# Minibinder mutations against an FG-GAP repeat-containing protein

The target is an FG-GAP repeat-containing protein from *Profundicola chukchiensis*.

Target sequence: MILRFFLLTLFIFGINNLSAQTSLEAQNRILKQFNHLIPTSASFASWTMYEGDINGDKKKDYIFSYILSNKHNRSSHAGSGVILVTKGKSNKFSLLGHIPSSNKNIYAFNAFSKNILHLSEYDAASNYQKVKRQLKYQLKGGKFVRL

Starting binder: ESLEELEAMLELIAASNPSKRIRLYIKFKGDSITMSSSVFPDPPAVAIILNSVKQHREIQGEPSKIESARIEIED

Folding the sequences together gives this model.
């Protein structure tokens, strides 16, 4: 307990605790709202959320990059994916695009620039430690299309 | 405040807490985007996070400078 607070002090200079709580709440709401996008045998194991004016439209957007595990074996990888959402009314998010999970590969978000989603792809052959390839997608009609 | 400092700290915390979830909050200097992560910290997860931070700054054309970072351990 005390050691955790000491480590936090080394990195927290200038960070507002309210901002961190707000981000955690958004993550939890996205996890709950979009649980239907993943297989019923899987659960969200790890995730990264980017928030801000990501695509330059002057609206706050969220990119949620996730890794899945099997519900009955947390150490068993069950896919990954990336969603792009914007905050709608009534505490709900609108889905702007989704790259669905893959059983063999992890997709990790790098950037969204000039309407192009940049991802790194990792596979099980390298125990997910080496980038297999870089991927680019373009958002068209509510879907990401590979370039 | 640098990617090198973040890497060293994240690797140390992950190695010391292999069965605990880590939450990471990063604000980048000079842009309005924040990143937050929640991961179990095996070595692949750490490597993936660090590569994504590096690639984000390179693709956006911004310095690889971190305004602030916060790392929390969840029991």

All structures and changes in binding described here are computed predictions, unconfirmed by measurement.

## 1. S36Y

In the starting design, which is the first reference, S36 on binder strand 2 hydrogen-bonds to target Q27 and pairs with the backbone of M49. S36Y leaves the predicted interaction undisturbed.

Tyrosine keeps the backbone pairing and trades the Q27 bond for bonds to target S19, S23 and E51. Lost packing at binder M9, I13 and Y25 may offset these gains.

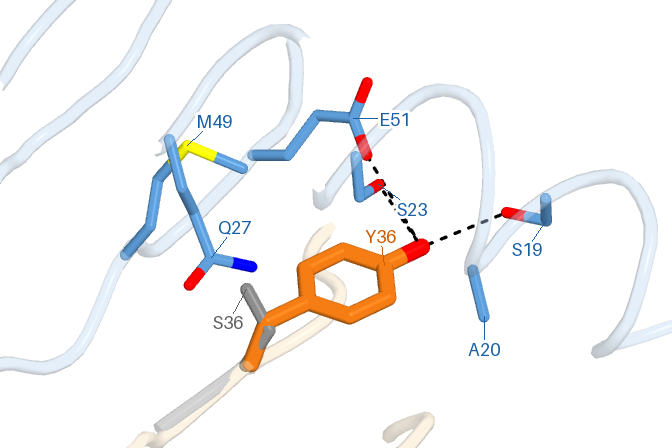
S36Y beside target S19, S23, Q27, M49 and E51, with the old side chain gray, the new one orange and target residues blue. Each close-up shows one of several predicted models, with close polar atoms joined by dashes; the text goes by what most predictions agree on, which may be fewer bonds.

## 2. S38V/I48Y

Binder S38 on strand 2 pairs with target W47, while I48 on helix 2 rests against target I106 and Y122. In a word, the prediction is worse.

Valine preserves the W47 contacts, but tyrosine leaves I106 and Y122 for target S65, A108 and Y128. Losing isoleucine's hydrophobic fit is the likelier cause, though neither mutation is tested alone.

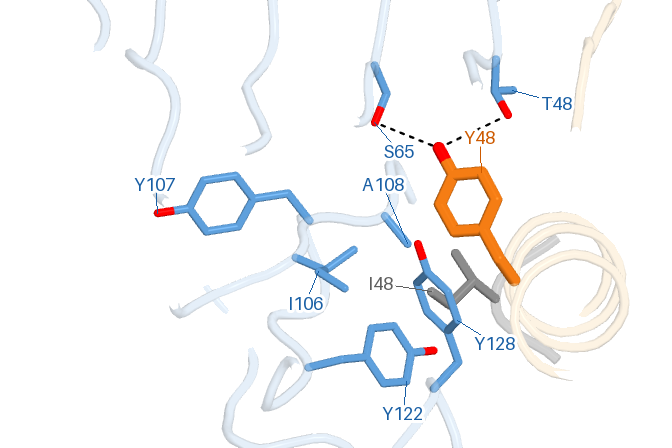
I48Y among target S65, I106, A108, Y122 and Y128.

## 3. R21E/F40Y

Binder R21 on strand 1 bonds to the backbone of target A45 and lies against W47; binder loop residue F40 meets target S46 and R74. R21E/F40Y is predicted to be unfavorable for binding.

Tyrosine retains phenylalanine's contacts, whereas the shorter glutamate loses the A45 bond and only grazes W47, suggesting that the cost lies at position 21.

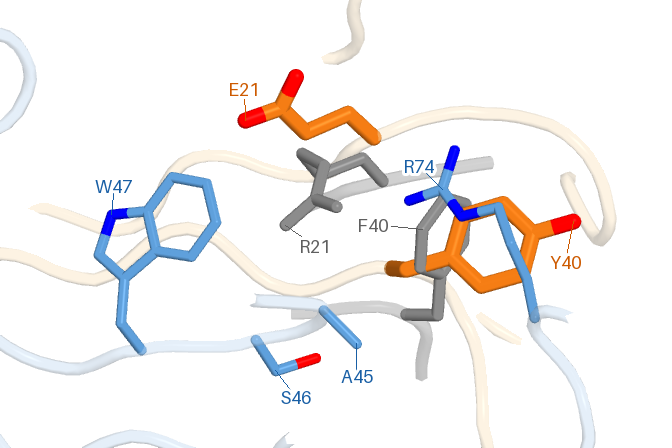
R21E/F40Y with target A45, S46, W47 and R74.

## 4. I73V

Binder I73 on strand 3 touches target R4. With I73V, the modelled interaction is essentially unchanged.

Valine makes no lasting target contact, so this packing appears dispensable.

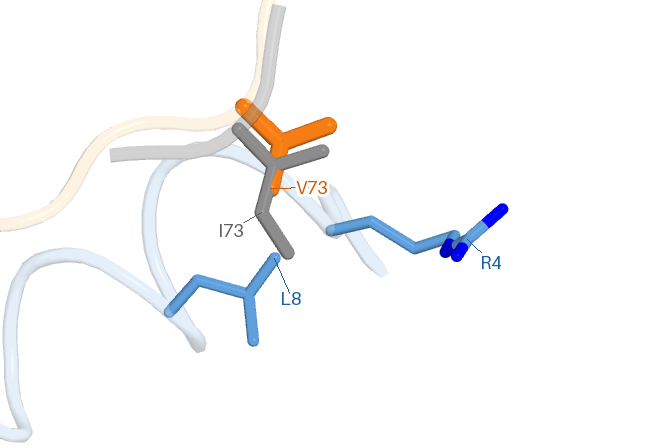
I73V near target R4 and L8.

## 5. S52V

Binder S52 on helix 2 hydrogen-bonds to the backbone of target F109. The computed verdict on S52V is worse.

Valine sits against target Y50 and F109, but its side chain cannot donate a hydrogen bond. The packing probably fails to repay that loss.

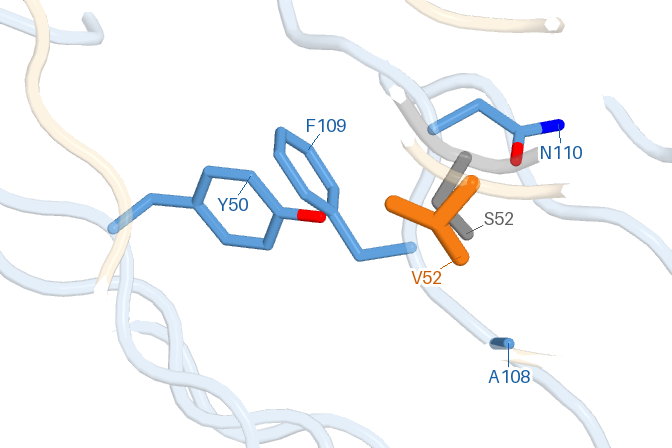
S52V beside target Y50 and F109.

## 6. F40V

The ring of binder F40 leans on target R74, and its backbone bonds to target S46. F40V is predicted to be neutral for binding.

Valine keeps the backbone bond and gives up R74, implying that the ring contributes little.

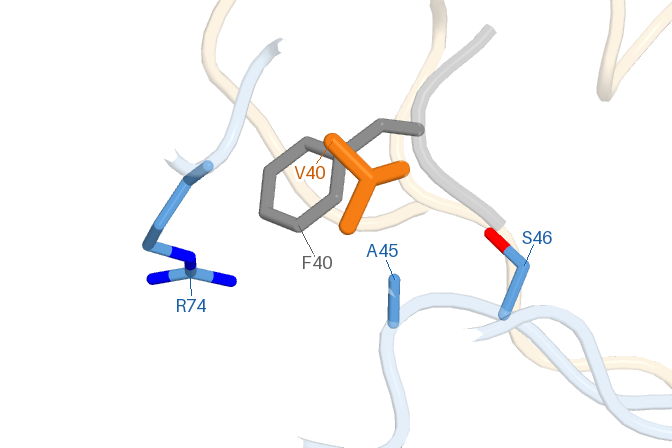
F40V with target S46 and R74.

## 7. M9P/Q55E

Binder M9 on helix 1 touches target F11, and Q55 on helix 2 touches target N110. After M9P/Q55E, the predicted interaction holds steady.

Proline loses F11, while glutamate stays against N110. The helix 1 contact seems to matter little.

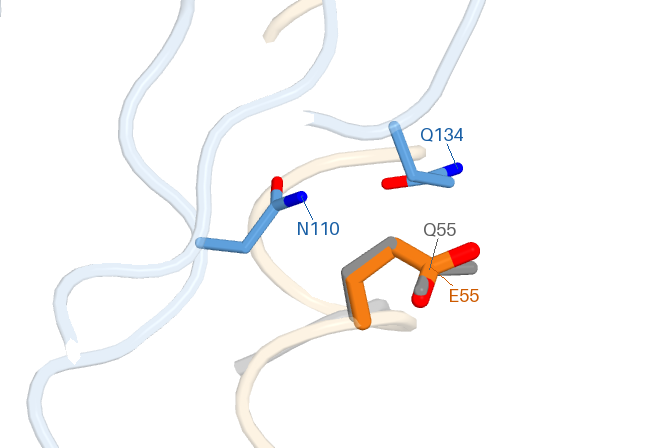
Q55E near target N110 and Q134.

## 8. I33E

Binder I33 on strand 2 lies against target Y50. Summed up in a word, the prediction is better.

Glutamate keeps that packing and adds a hydrogen bond to Y50, plausibly suiting both the tyrosine's ring and its hydroxyl. This mutant becomes the reference.

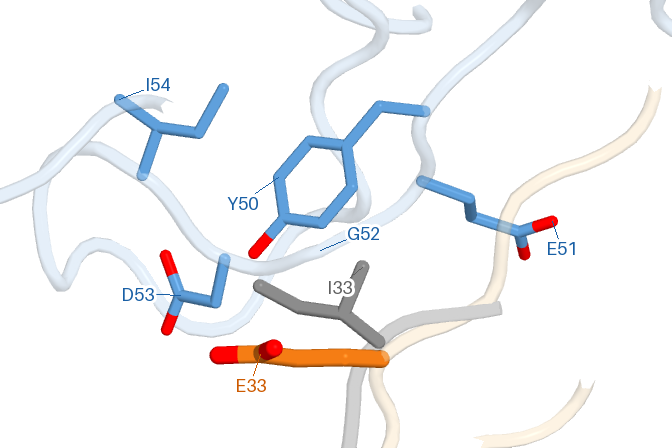
I33E beside target Y50 and E51.

## 9. E33I/S36P

Binder E33 bonds to target Y50; S36 bonds to target S23 and Q27 and pairs with M49. E33I/S36P is predicted to be highly unfavorable for binding.

The side-chain hydrogen bonds disappear and the binder shifts, although a backbone bond to M49 survives. Proline lacks an amide hydrogen and probably distorts the strand, compounding the reversal of I33E.

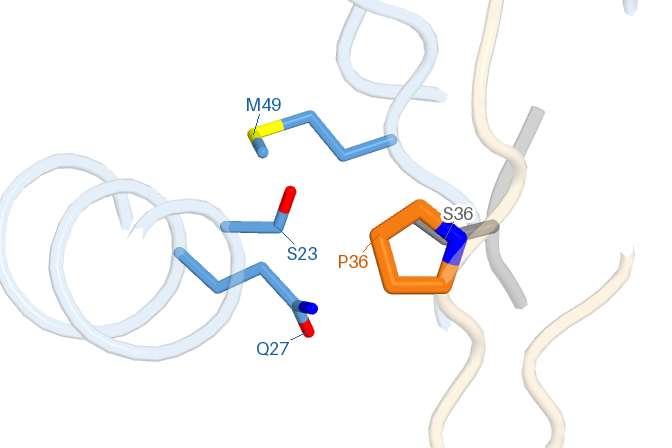
S36P with target S23, Q27 and M49.

## 10. I48V/S52K

On binder helix 2, I48 contacts target I106 and Y122, and S52 bonds to the backbone of target F109. Due to I48V/S52K, the predicted interaction is severely undermined.

No reliable bound arrangement emerges, so the new contacts are unknown. Lysine may force a charge into a confined site while valine weakens the nearby packing.

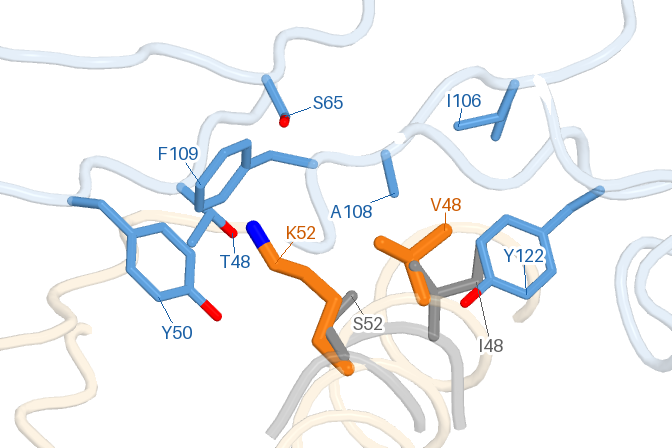
I48V/S52K among target I106, F109 and Y122.

## 11. S38P/N51R

Binder S38 pairs with target W47, and N51 on helix 2 bonds to target S120 and Y122. In short, the prediction is far worse.

The binder cannot be placed with confidence. Proline may break the strand pairing, or arginine may be too long for asparagine's site.

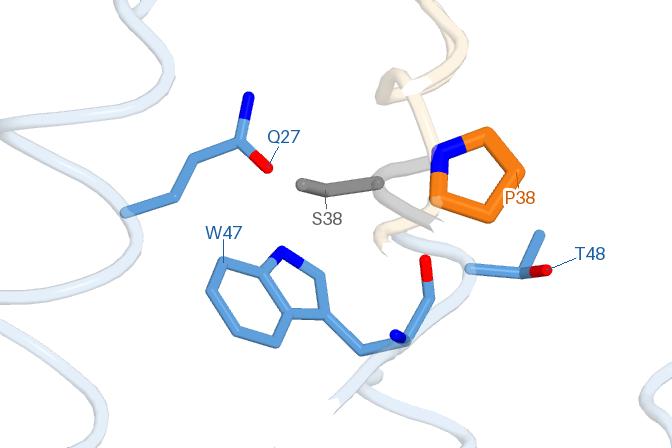
S38P near target Q27, W47 and T48.

## 12. K20Q

Binder loop residue K20 has no stable target contact in the reference. K20Q is computed to be strongly unfavorable for binding.

Glutamine has none either, yet the binder moves and its Y25 leaves target S23. The local contacts do not explain so large an effect.

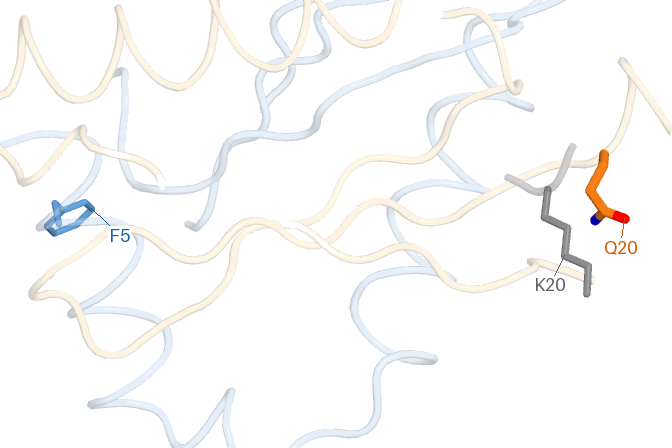
K20Q with target F5.

## 13. M35F/Q55D

Binder M35 on strand 2 nestles against target T48 and F109, and Q55 touches target N110. M35F/Q55D weakens the modelled interaction.

Those contacts persist, and phenylalanine adds target Y50, so the contacts offer no clear cause. A rigid ring may fit less well than flexible methionine, or aspartate may destabilize the helix.

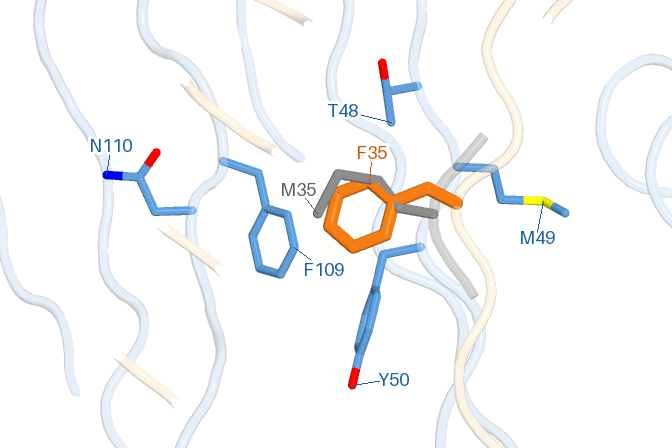
M35F among target T48, Y50 and F109.

## 14. A45N/S52Q

On binder helix 2, A45 makes no persistent target contact, and S52 bonds to the backbone of target F109. The one-word prediction is better.

Glutamine keeps that bond, adds bonds to target T48 and S65, and touches A108. Asparagine only brushes target S46 and I67, while binder D42 gains a salt bridge to target R74. Glutamine's longer, uncharged polar reach is a plausible contributor, but neither mutation is isolated. Both enter the reference.

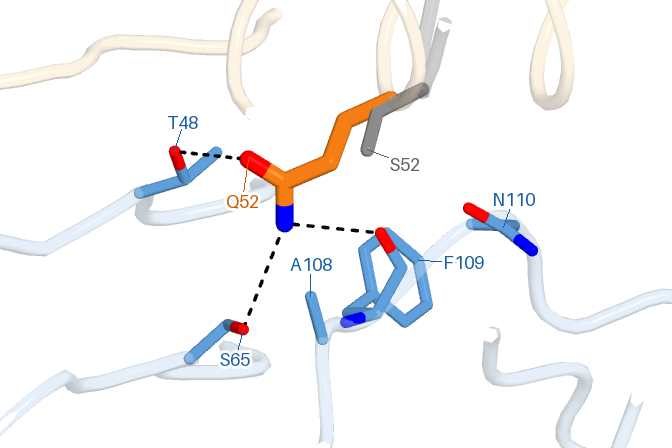
S52Q with target T48, S65, A108 and F109.

## 15. D42N/Q60Y

Binder loop residue D42 forms the salt bridge to target R74, and Q60 on helix 2 contacts target A111, F112 and S113. D42N/Q60Y is expected to be unfavorable for binding.

The salt bridge goes, tyrosine swaps a hydrogen bond to target S113 for one to Y50, and binder Q52 loses its bond to target S65. Any of these could contribute.

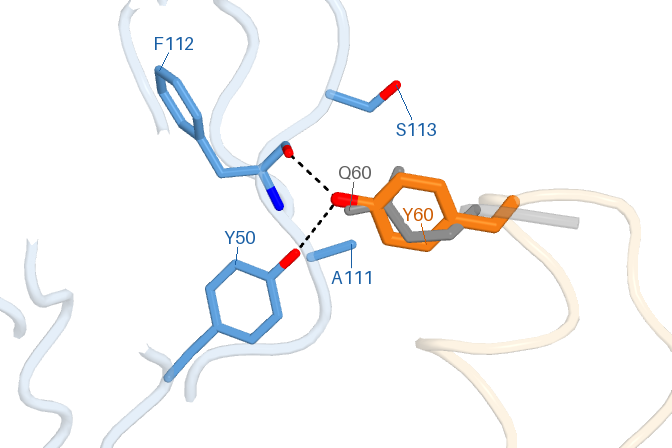
Q60Y beside target Y50, A111, F112 and S113.

## 16. D42N

This mutant changes only binder D42, the partner of target R74. Due to D42N, the predicted interaction is undermined.

Asparagine bonds to the R74 backbone and touches target S75, while binder R21 now lies near the like charge of R74. The negative charge at position 42 thus appears useful, and its removal may also explain mutant 15.

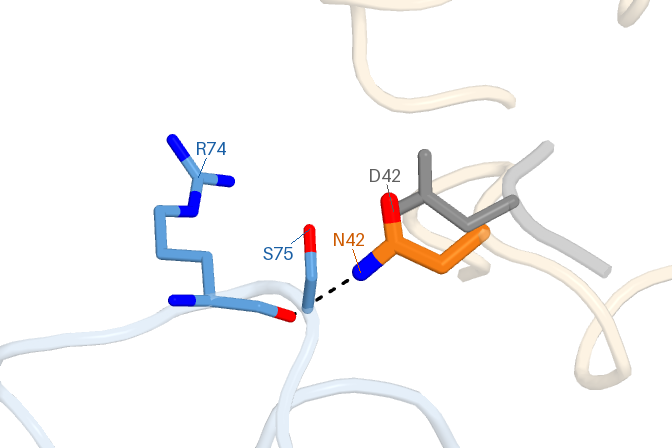
D42N with target R74 and S75.

## 17. M35E/F40Y

Binder M35 rests against target T48 and F109, and F40 against target R74. Put briefly, the prediction is much worse.

Glutamate keeps T48 but trades F109 for target Y50; tyrosine retains R74 and adds target A45. Since position 40 tolerated valine, a charge in methionine's hydrophobic site is the likelier problem, though F40Y is never tested alone.

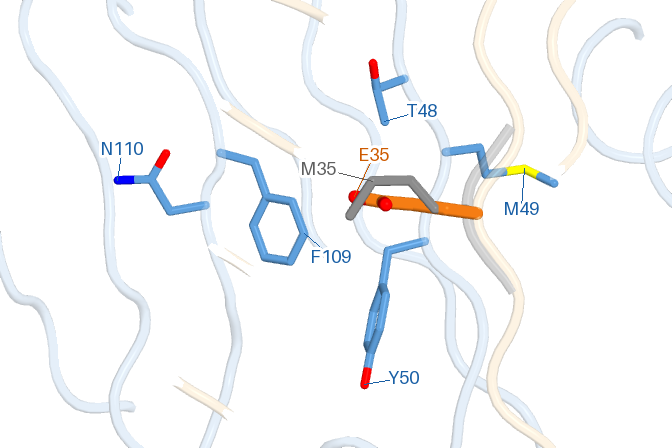
M35E among target T48, Y50 and F109.

## 18. S32D/T34A

Binder loop residue S32 grazes target E51, while T34 on strand 2 bonds to E51 through both backbone and side chain. S32D/T34A is predicted to be favorable for binding.

Aspartate contacts target K60, and alanine keeps the backbone pairing while resting against E51. An acid near lysine may help, although no salt bridge is modelled and the mutations' effects cannot be separated. Both join the reference.

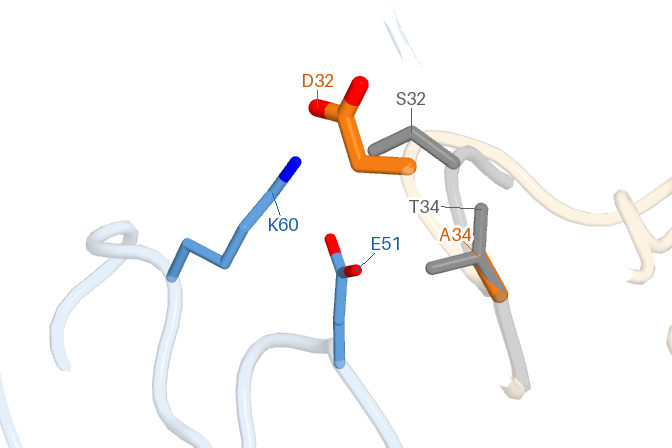
S32D/T34A with target E51 and K60.

## 19. Q55K

Binder Q55 lies against target N110. With Q55K, the computed interaction is undisturbed.

Lysine keeps this contact, as glutamate and aspartate did, suggesting that it is insensitive to charge. The reference retains Q55.

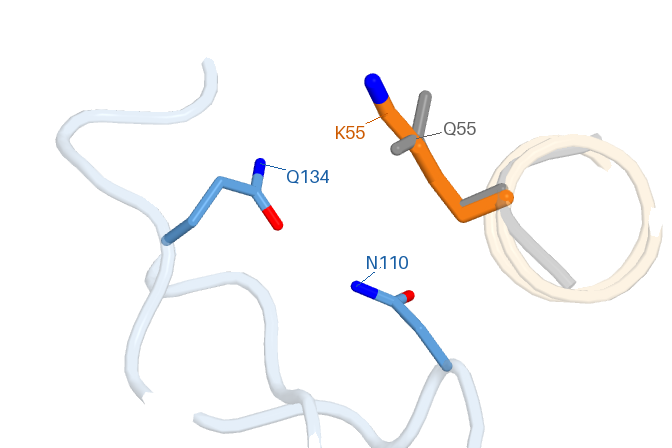
Q55K near target N110 and Q134.

## What the target wants from a binder

The best design is mutant 18, carrying S32D/I33E/T34A/A45N/S52Q. It is predicted to bind far better than the start, with a confidently modelled interface.

Final binder: ESLEELEAMLELIAASNPSKRIRLYIKFKGDDEAMSSSVFPDPPNVAIILNQVKQHREIQGEPSKIESARIEIED

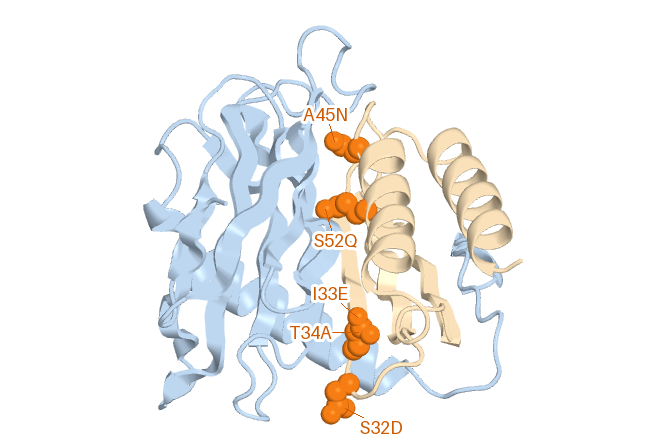
The final complex, with the target pale blue, the binder pale orange and side chains that differ from the start as orange spheres.

The predictions favor a binder strand whose positions 34, 36 and 38 pair with the backbone of target E51, M49 and W47. Alongside that pairing, they favor glutamate at 33 for target Y50, flexible, hydrophobic methionine at 35 for target T48 and F109, and D32 together with A34.

On helix 2, they favor isoleucine at 48 against target I106 and Y122, and an uncharged hydrogen-bond donor at 52 for the target F109 backbone, with Q52 plus N45 the best combination tried. Elsewhere, they favor an acid at 42 for target R74 and keeping binder K20 and probably R21. Binder positions 9, 40, 55 and 73 tolerate some change.

The predictions argue against K20Q, D42N and valine at 52. Paired mutations also suggest avoiding proline at 36 or 38, glutamate or phenylalanine at 35, tyrosine at 48 and lysine at 52. Extra hydrogen bonds alone, as with S36Y, need not improve predicted binding.